Biochemist: The target is a bacterial cold-shock protein: MLGKVKWFNEIRGYGLIRVESDGREIPVSYNDIVTDGFRTLHEGELVEFDIDPSFGCGRAVNVRKTERY

The starting minibinder is: SISARELVERMVREARGGPQALILLEFMVLVESLERSRSRRDRRLYVNGILSIAKIAEARPVVSKDVAEMIRELAEDIKRANQ

Structure prediction before any mutation:
Amino acid sequence: MLGKVKWFNEIRGYGLIRVESDGREIPVSYNDIVTDGFRTLHEGELVEFDIDPSFGCGRAVNVRKTERY
Amino acid sequence: SISARELVERMVREARGGPQALILLEFMVLVESLERSRSRRDRRLYVNGILSIAKIAEARPVVSKDVAEMIRELAEDIKRANQ
């Protein structure tokens, strides 16, 4: 599913993603960012991810930056 | 010495998953959302969420007593600071 990064704290390693389809705000940990480079996100970035059902609203996993033309 | 907040932040960064790690992540995301908020309505919602997560952590056997107590103390400090 698609979402946009609302904010990400690079020092603390966590942030919040807003799901584009319904506007839910889903937490993300840097541990769940899939990249070979530095595991960080930036406000406004478009990402693809899955939701891991958990206590509360769930969390974003398999988070990948996506490119749009 | 390391503050309780800083210890929780480290646990979130180093966590590999599991129900305790998810509770910690959700708690710290709410705390940072509160710090970033400018809306009085949103701040009240975040404080209430923080208090709710602390109660859930105390009720869950998968959360260690030390961790649950640490979260409870942080949540109480945050409540007082936002009254």
């Amino acid at each position: 599913m698609l979402g946009k990064v609302k904010w990400f704290n690079e020092i603390r390693g966590y942030g919040l993603i807003r799901v584009e389809s319904d506007g839910r705000e889903i937490p993300v940990s840097y541990n769940d960012i899939v990249t070979d480079g530095f595991r960080t996100l930036h406000e406004g970035e478009l990402v693809e991810f899955d939701i891991d059902p958990s206590f509360g609203c769930g969390r974003a996993v398999n988070v990948r930056k996506t490119e749009r033309y | 010495s390391i503050s309780a907040r800083e210890l929780v932040e480290r646990m979130v960064r180093e966590a590999r998953g599991g129900p305790q790690a998810l509770i910690l992540l959700e708690f710290m995301v709410l705390v940072e959302s509160l710090e970033r908020s400018r809306s009085r309505r949103d701040r009240r919602l975040y404080v209430n969420g923080i208090l709710s997560i602390a109660k859930i952590a105390e009720a869950r056997p998968v959360v260690s007593k030390d961790v649950a107590e640490m979260i409870r103390e942080l949540a109480e400090d945050i409540k007082r600071a936002n009254q």

Structural biologist: All structures and binding effects here are computed, and would need experiments to confirm them.

Biochemist: The first candidate has histidine in place of Arg5 and lysine in place of Glu32. What do the original residues touch?

Structural biologist: Arg5, in the binder's first helix, lies near the target's like-charged Arg12. Glu32, in the second, packs against target Trp7, Asn9 and Tyr14, hydrogen-bonds to Asn9 and forms a salt bridge with Arg12. Predicted affinity falls sharply, and no reliable binding arrangement emerges. Lysine may be repelled by Arg12, though histidine could share the blame.

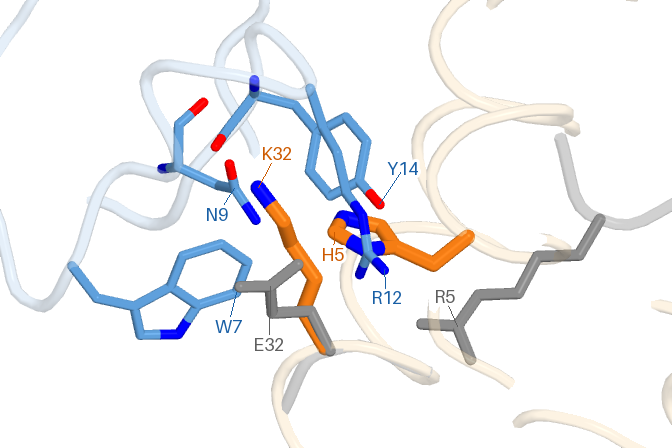
Lysine in place of Glu32 and histidine in place of Arg5, laid onto the earlier pose near target Trp7, Asn9, Arg12 and Tyr14, with old side chains gray, new ones orange and target residues blue. Dashes in these pictures mark polar contacts in a single prediction; the text counts only contacts that most of the models share.

Biochemist: What about alanine in place of Glu9 and tyrosine in place of Glu26?

Structural biologist: Glu9 forms a salt bridge with target Arg12, while Glu26, in the second helix, only grazes target Phe55, Gly56 and Cys57. Predicted affinity rises, making this the running best. Ala9 still packs against Arg12, and binder Glu6 takes over the bridge. Tyr26 packs against target Pro27, Phe55 and Gly58 and hydrogen-bonds to the backbone of Cys57 and Gly58. A ring with a polar tip plausibly suits that loop, although the substitutions aren't separated.

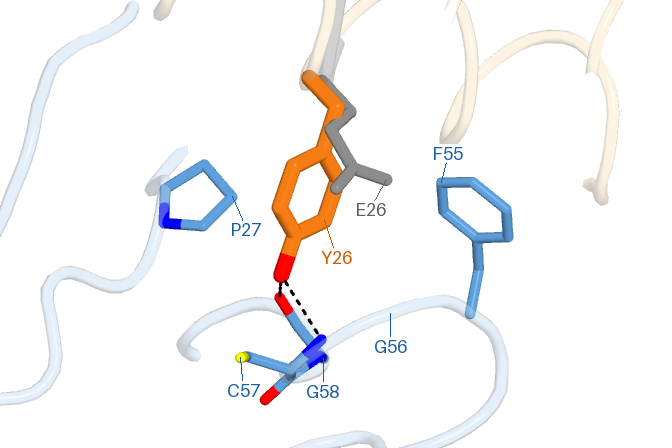
Tyrosine in place of Glu26, with target Pro27, Phe55, Gly56, Cys57 and Gly58.

Biochemist: And tyrosine in place of Arg13?

Structural biologist: Arg13, in the first helix, lies against target Arg12 and Tyr30. The candidate is predicted to bind more tightly and becomes the running best. Tyr13 keeps those neighbours, adds target Gly13 and hydrogen-bonds to Tyr30's backbone, though binder Glu32 loses its salt bridge. Better packing and less positive charge beside Arg12 probably help.

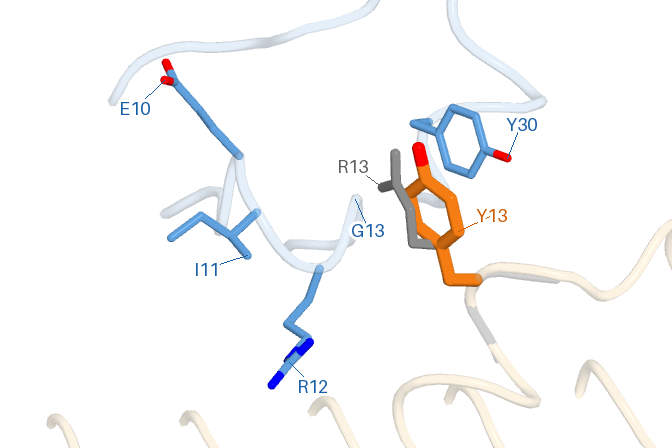
Tyrosine in place of Arg13, with target Arg12, Gly13 and Tyr30.

Biochemist: Next, serine in place of Ile23 and lysine in place of Arg36?

Structural biologist: From the second helix, Ile23 rests on target Phe55 and Arg36 on target Trp7. Predicted affinity falls steeply. Lys36 still reaches Trp7, but Ser23 hardly meets Phe55, and binder Tyr13 loses its hydrogen bond. Losing either hydrophobic cover or arginine's flat, stackable end could be responsible.

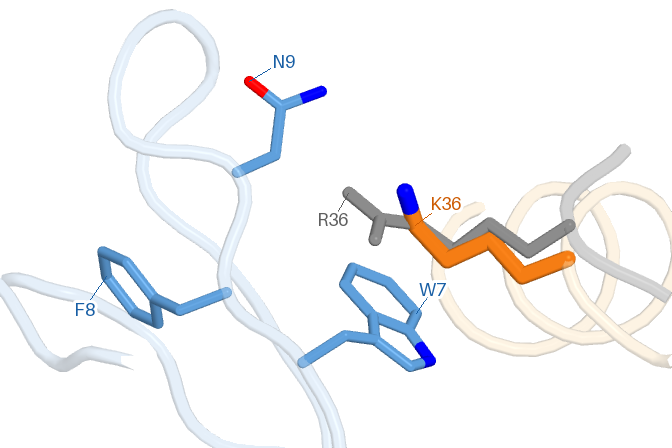
Lysine in place of Arg36, with target Trp7, Phe8 and Asn9.

Biochemist: How about glutamate in place of Tyr13 and isoleucine in place of Val29?

Structural biologist: Tyr13 holds its place by target Arg12, Gly13 and Tyr30, while Val29, in the second helix, sits on target Trp7, Tyr14, Leu16 and Pro27. This candidate is predicted to bind far more weakly. Ile29 keeps the same partners, but Glu13 only skims Arg12. Losing the ring likely outweighs any charge attraction, though isoleucine might also crowd its site.

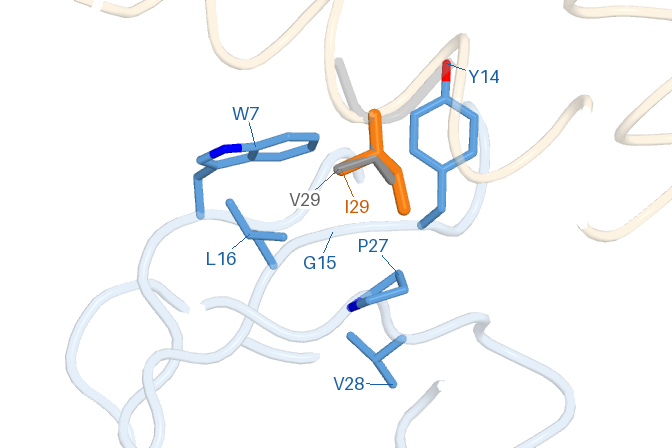
Isoleucine in place of Val29, with target Trp7, Tyr14, Leu16 and Pro27.

Biochemist: What does glutamate in place of Ser37 do?

Structural biologist: Ser37 is in a binder loop, without steady target contact. Predicted affinity is essentially unchanged, so the running best stands. Glu37 just brushes target Lys6, and an exposed, loose charge pair probably adds little. Hydrogen bonds appear from binder Ser33 to target Trp7 and from binder Tyr46 to target Glu25, without evident benefit.

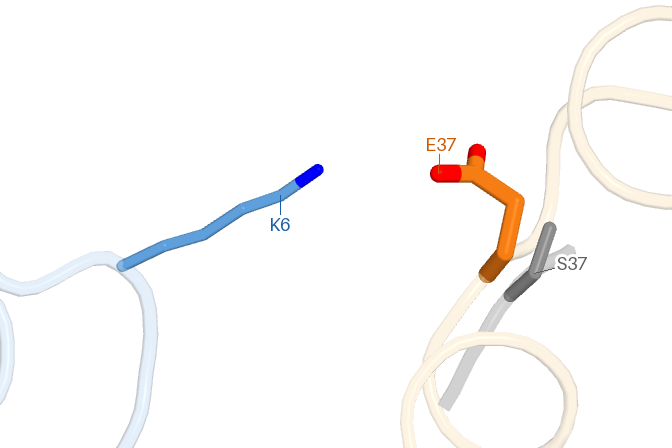
Glutamate in place of Ser37, with target Lys6.

Biochemist: Suppose we have isoleucine in place of both Leu22 and Ser33?

Structural biologist: Both are in the second helix. Leu22 packs against target Ser54, Phe55 and Arg59, and Ser33 lightly touches target Trp7 and Leu16. Predicted affinity falls a long way, with no dependable pose. Isoleucine branches close to the backbone and might fit poorly at either site.

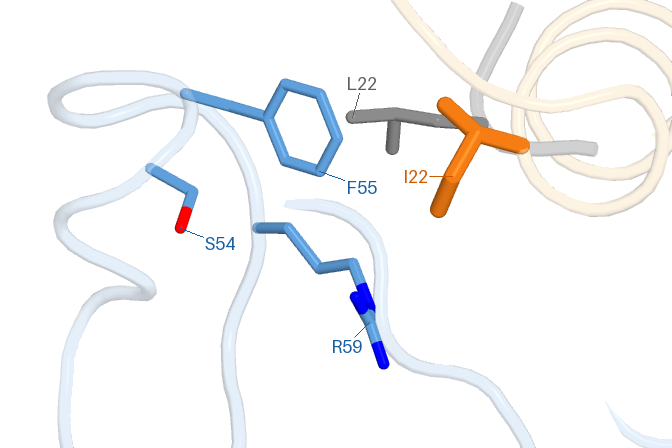
Isoleucine in place of Leu22, with target Ser54, Phe55 and Arg59.

Biochemist: And serine in place of Leu22, alone?

Structural biologist: Again, leucine lies against target Ser54, Phe55 and Arg59. Predicted affinity holds about level, and the substitution isn't kept. Ser22 hydrogen-bonds to Arg59, perhaps compensating for lost packing. This tolerance hints that position 33 was the previous candidate's problem.

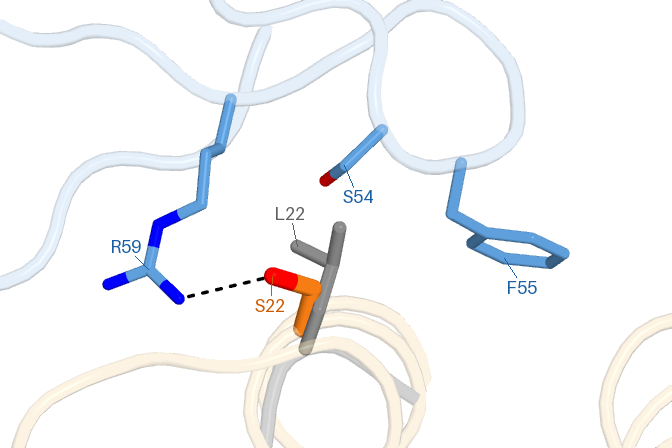
Serine in place of Leu22, with target Ser54, Phe55 and Arg59.

Biochemist: What of histidine in place of Glu32 and phenylalanine in place of Ser33?

Structural biologist: Glu32 packs against target Trp7 and Asn9, hydrogen-bonding to the latter, and Ser33 grazes target Trp7 and Leu16. The pair is predicted to bind much more weakly, and no convincing complex forms. Histidine may miss the hydrogen bond, or phenylalanine may lack room.

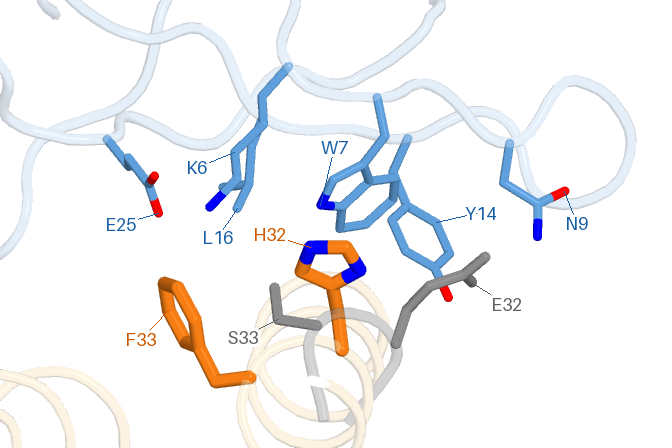
Histidine in place of Glu32 and phenylalanine in place of Ser33, with target Trp7, Asn9 and Leu16.

Biochemist: Then glutamine in place of Glu32 and leucine in place of Arg36?

Structural biologist: Both originals lean on target Trp7, with Glu32 also engaging Asn9. Predicted affinity falls. Both replacements still touch Trp7, and Gln32 retains the hydrogen bond to Asn9 but not the packing there. Glutamate's charge near target Arg12, or arginine's stacking on Trp7, may be what is missed.

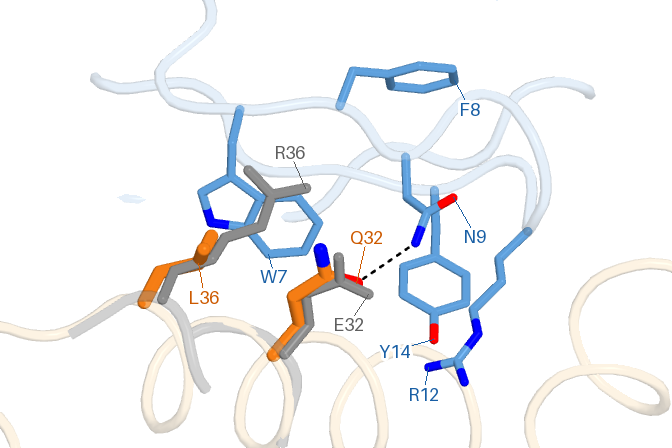
Glutamine in place of Glu32 and leucine in place of Arg36, with target Trp7, Asn9, Arg12 and Tyr14.

Biochemist: What happens with alanine in place of Ser33 and serine in place of Arg60?

Structural biologist: Ser33 sits at the edge of target Trp7 and Leu16, and Arg60, in a binder loop, skims target Phe55. Predicted affinity rises, and both substitutions join the running best. Ala33 touches as lightly as serine did, and Ser60 makes no lasting contact. Binder Leu25 and Glu32 regain packing on target Ser29 and Tyr14, respectively, and binder Tyr46 hydrogen-bonds to target Glu25. Alanine may steady the helix, but the contacts don't settle the cause.

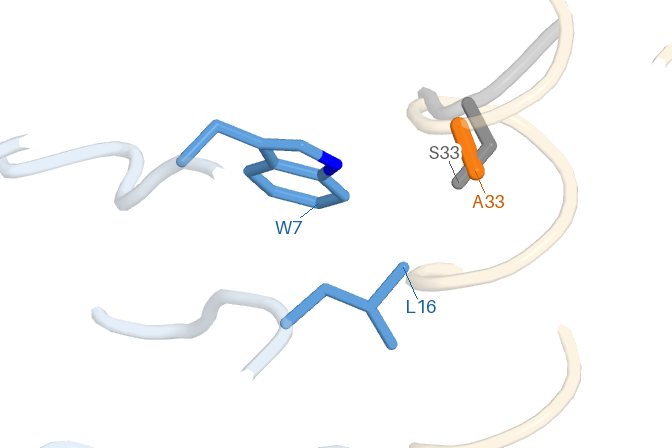
Alanine in place of Ser33, with target Trp7 and Leu16.

Biochemist: Now leucine in place of Ala9 and glycine in place of Leu22?

Structural biologist: Ala9 meets target Arg12, and Leu22 meets target Ser54, Phe55 and Arg59. The candidate is predicted to bind more weakly. Leu9 stays on Arg12, but Gly22 scarcely reaches Phe55, and binder Val12 and Tyr13 lose packing. Glycine offers neither leucine's bulk nor serine's hydrogen bond, while Leu9 might displace the first helix.

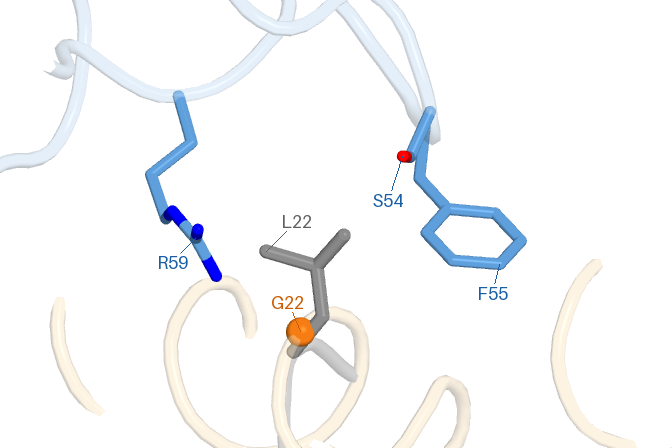
Glycine in place of Leu22, with target Ser54, Phe55 and Arg59.

Biochemist: How do isoleucine in place of Val12 and leucine in place of Ile56 fare?

Structural biologist: Val12 packs against target Tyr14, and Ile56, in the third helix, against target Phe55. Predicted affinity falls substantially. Leu56 keeps its partner, but Ile12 has no steady contact, and binder Tyr13 loses much of its hold. That suggests a shifted first helix, though either substitution could contribute.

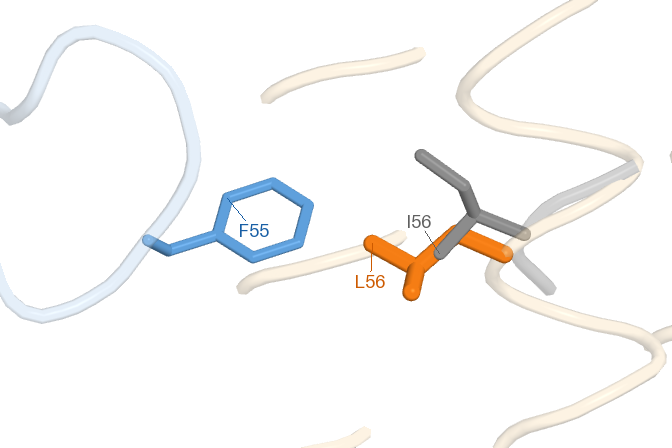
Leucine in place of Ile56, with target Phe55.

Biochemist: And leucine in place of Tyr26?

Structural biologist: Tyr26 nestles against target Pro27, Phe55 and Gly58, hydrogen-bonding to the Cys57 and Gly58 backbone. This single substitution is predicted to bind far more weakly, without a trustworthy pose. Leucine lacks both ring and hydroxyl, so hydrophobicity alone seems insufficient.

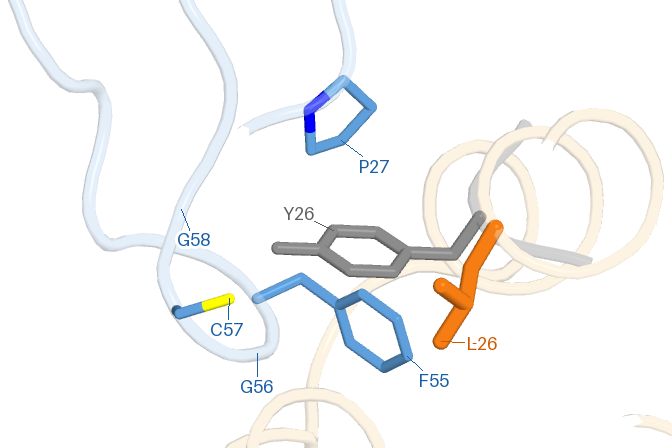
Leucine in place of Tyr26, with target Pro27, Phe55, Cys57 and Gly58.

Biochemist: What about glycine in place of Ala15 and glutamate in place of Ile23?

Structural biologist: Ala15, in a binder loop, shares a backbone hydrogen bond with target Asn31, and Ile23 covers target Phe55. Predicted affinity falls. Gly15 loses that bond, while Glu23 still packs against Phe55. A floppier loop or a charge against the ring could explain it.

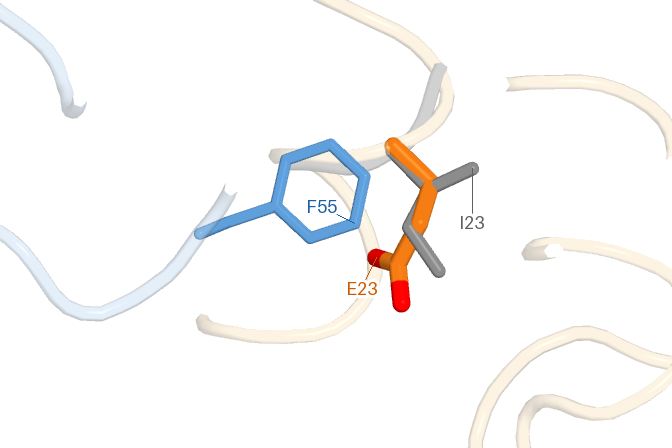
Glutamate in place of Ile23, with target Phe55.

Biochemist: And leucine in place of Ala33 with lysine in place of Arg36?

Structural biologist: Ala33 grazes target Trp7 and Leu16, and Arg36 lies on Trp7. Predicted affinity falls heavily, leaving no credible pose. Every bulky residue at 33 has gone this way, suggesting crowding, but always alongside another substitution, and Lys36 also featured in an earlier loss.

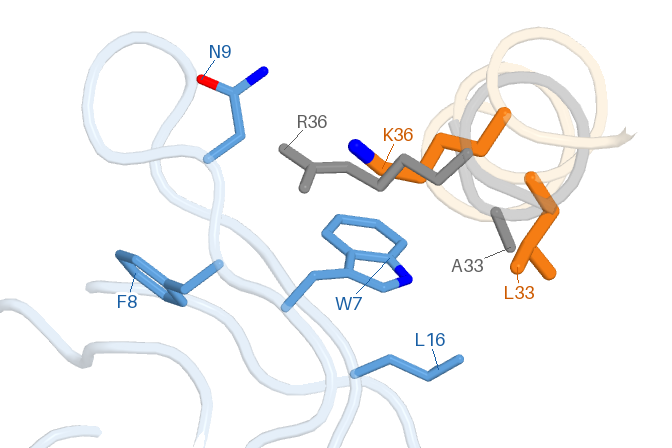
Leucine in place of Ala33 and lysine in place of Arg36, with target Trp7 and Leu16.

Biochemist: Which design comes out best overall?

Structural biologist: The one carrying Ala9, Tyr13, Tyr26, Ala33 and Ser60. It has a confidently modelled interface and is predicted to bind far more tightly than the start: SISARELVARMVYEARGGPQALILLYFMVLVEALERSRSRRDRRLYVNGILSIAKIAEASPVVSKDVAEMIRELAEDIKRANQ

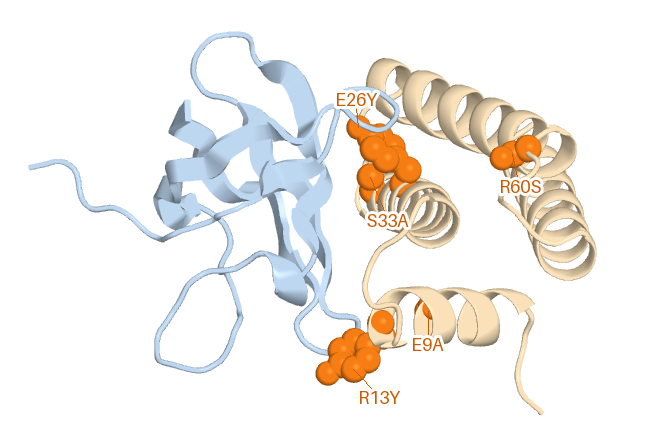
The final complex, with the target pale blue, the binder pale orange and side chains that differ from the start as orange spheres.

Biochemist: So what does this target want from a binder?

Structural biologist: The predictions favor tyrosine at binder position 26, against the target's Phe55 loop, and at 13, between target Arg12 and Tyr30. These have the clearest support, from single substitutions.

Mostly on paired evidence, they favor hydrophobic side chains over the target's exposed rings: binder Val12, Leu25, Met28 and Val29 around Tyr14, and Ile23, Ile53 and Ile56 around Phe55. Binder Glu32 and Arg36 suit target Trp7, with Glu32 also bonding to Asn9, and binder Ala15 holds target Asn31. Position 33 does best small, while 22 accepts leucine or serine.

They argue against bulk at 33, positive charge near target Arg12, glycine at 15 or 22, and replacing either interface tyrosine. Even conservative substitutions, such as isoleucine for valine or lysine for arginine, deserve caution.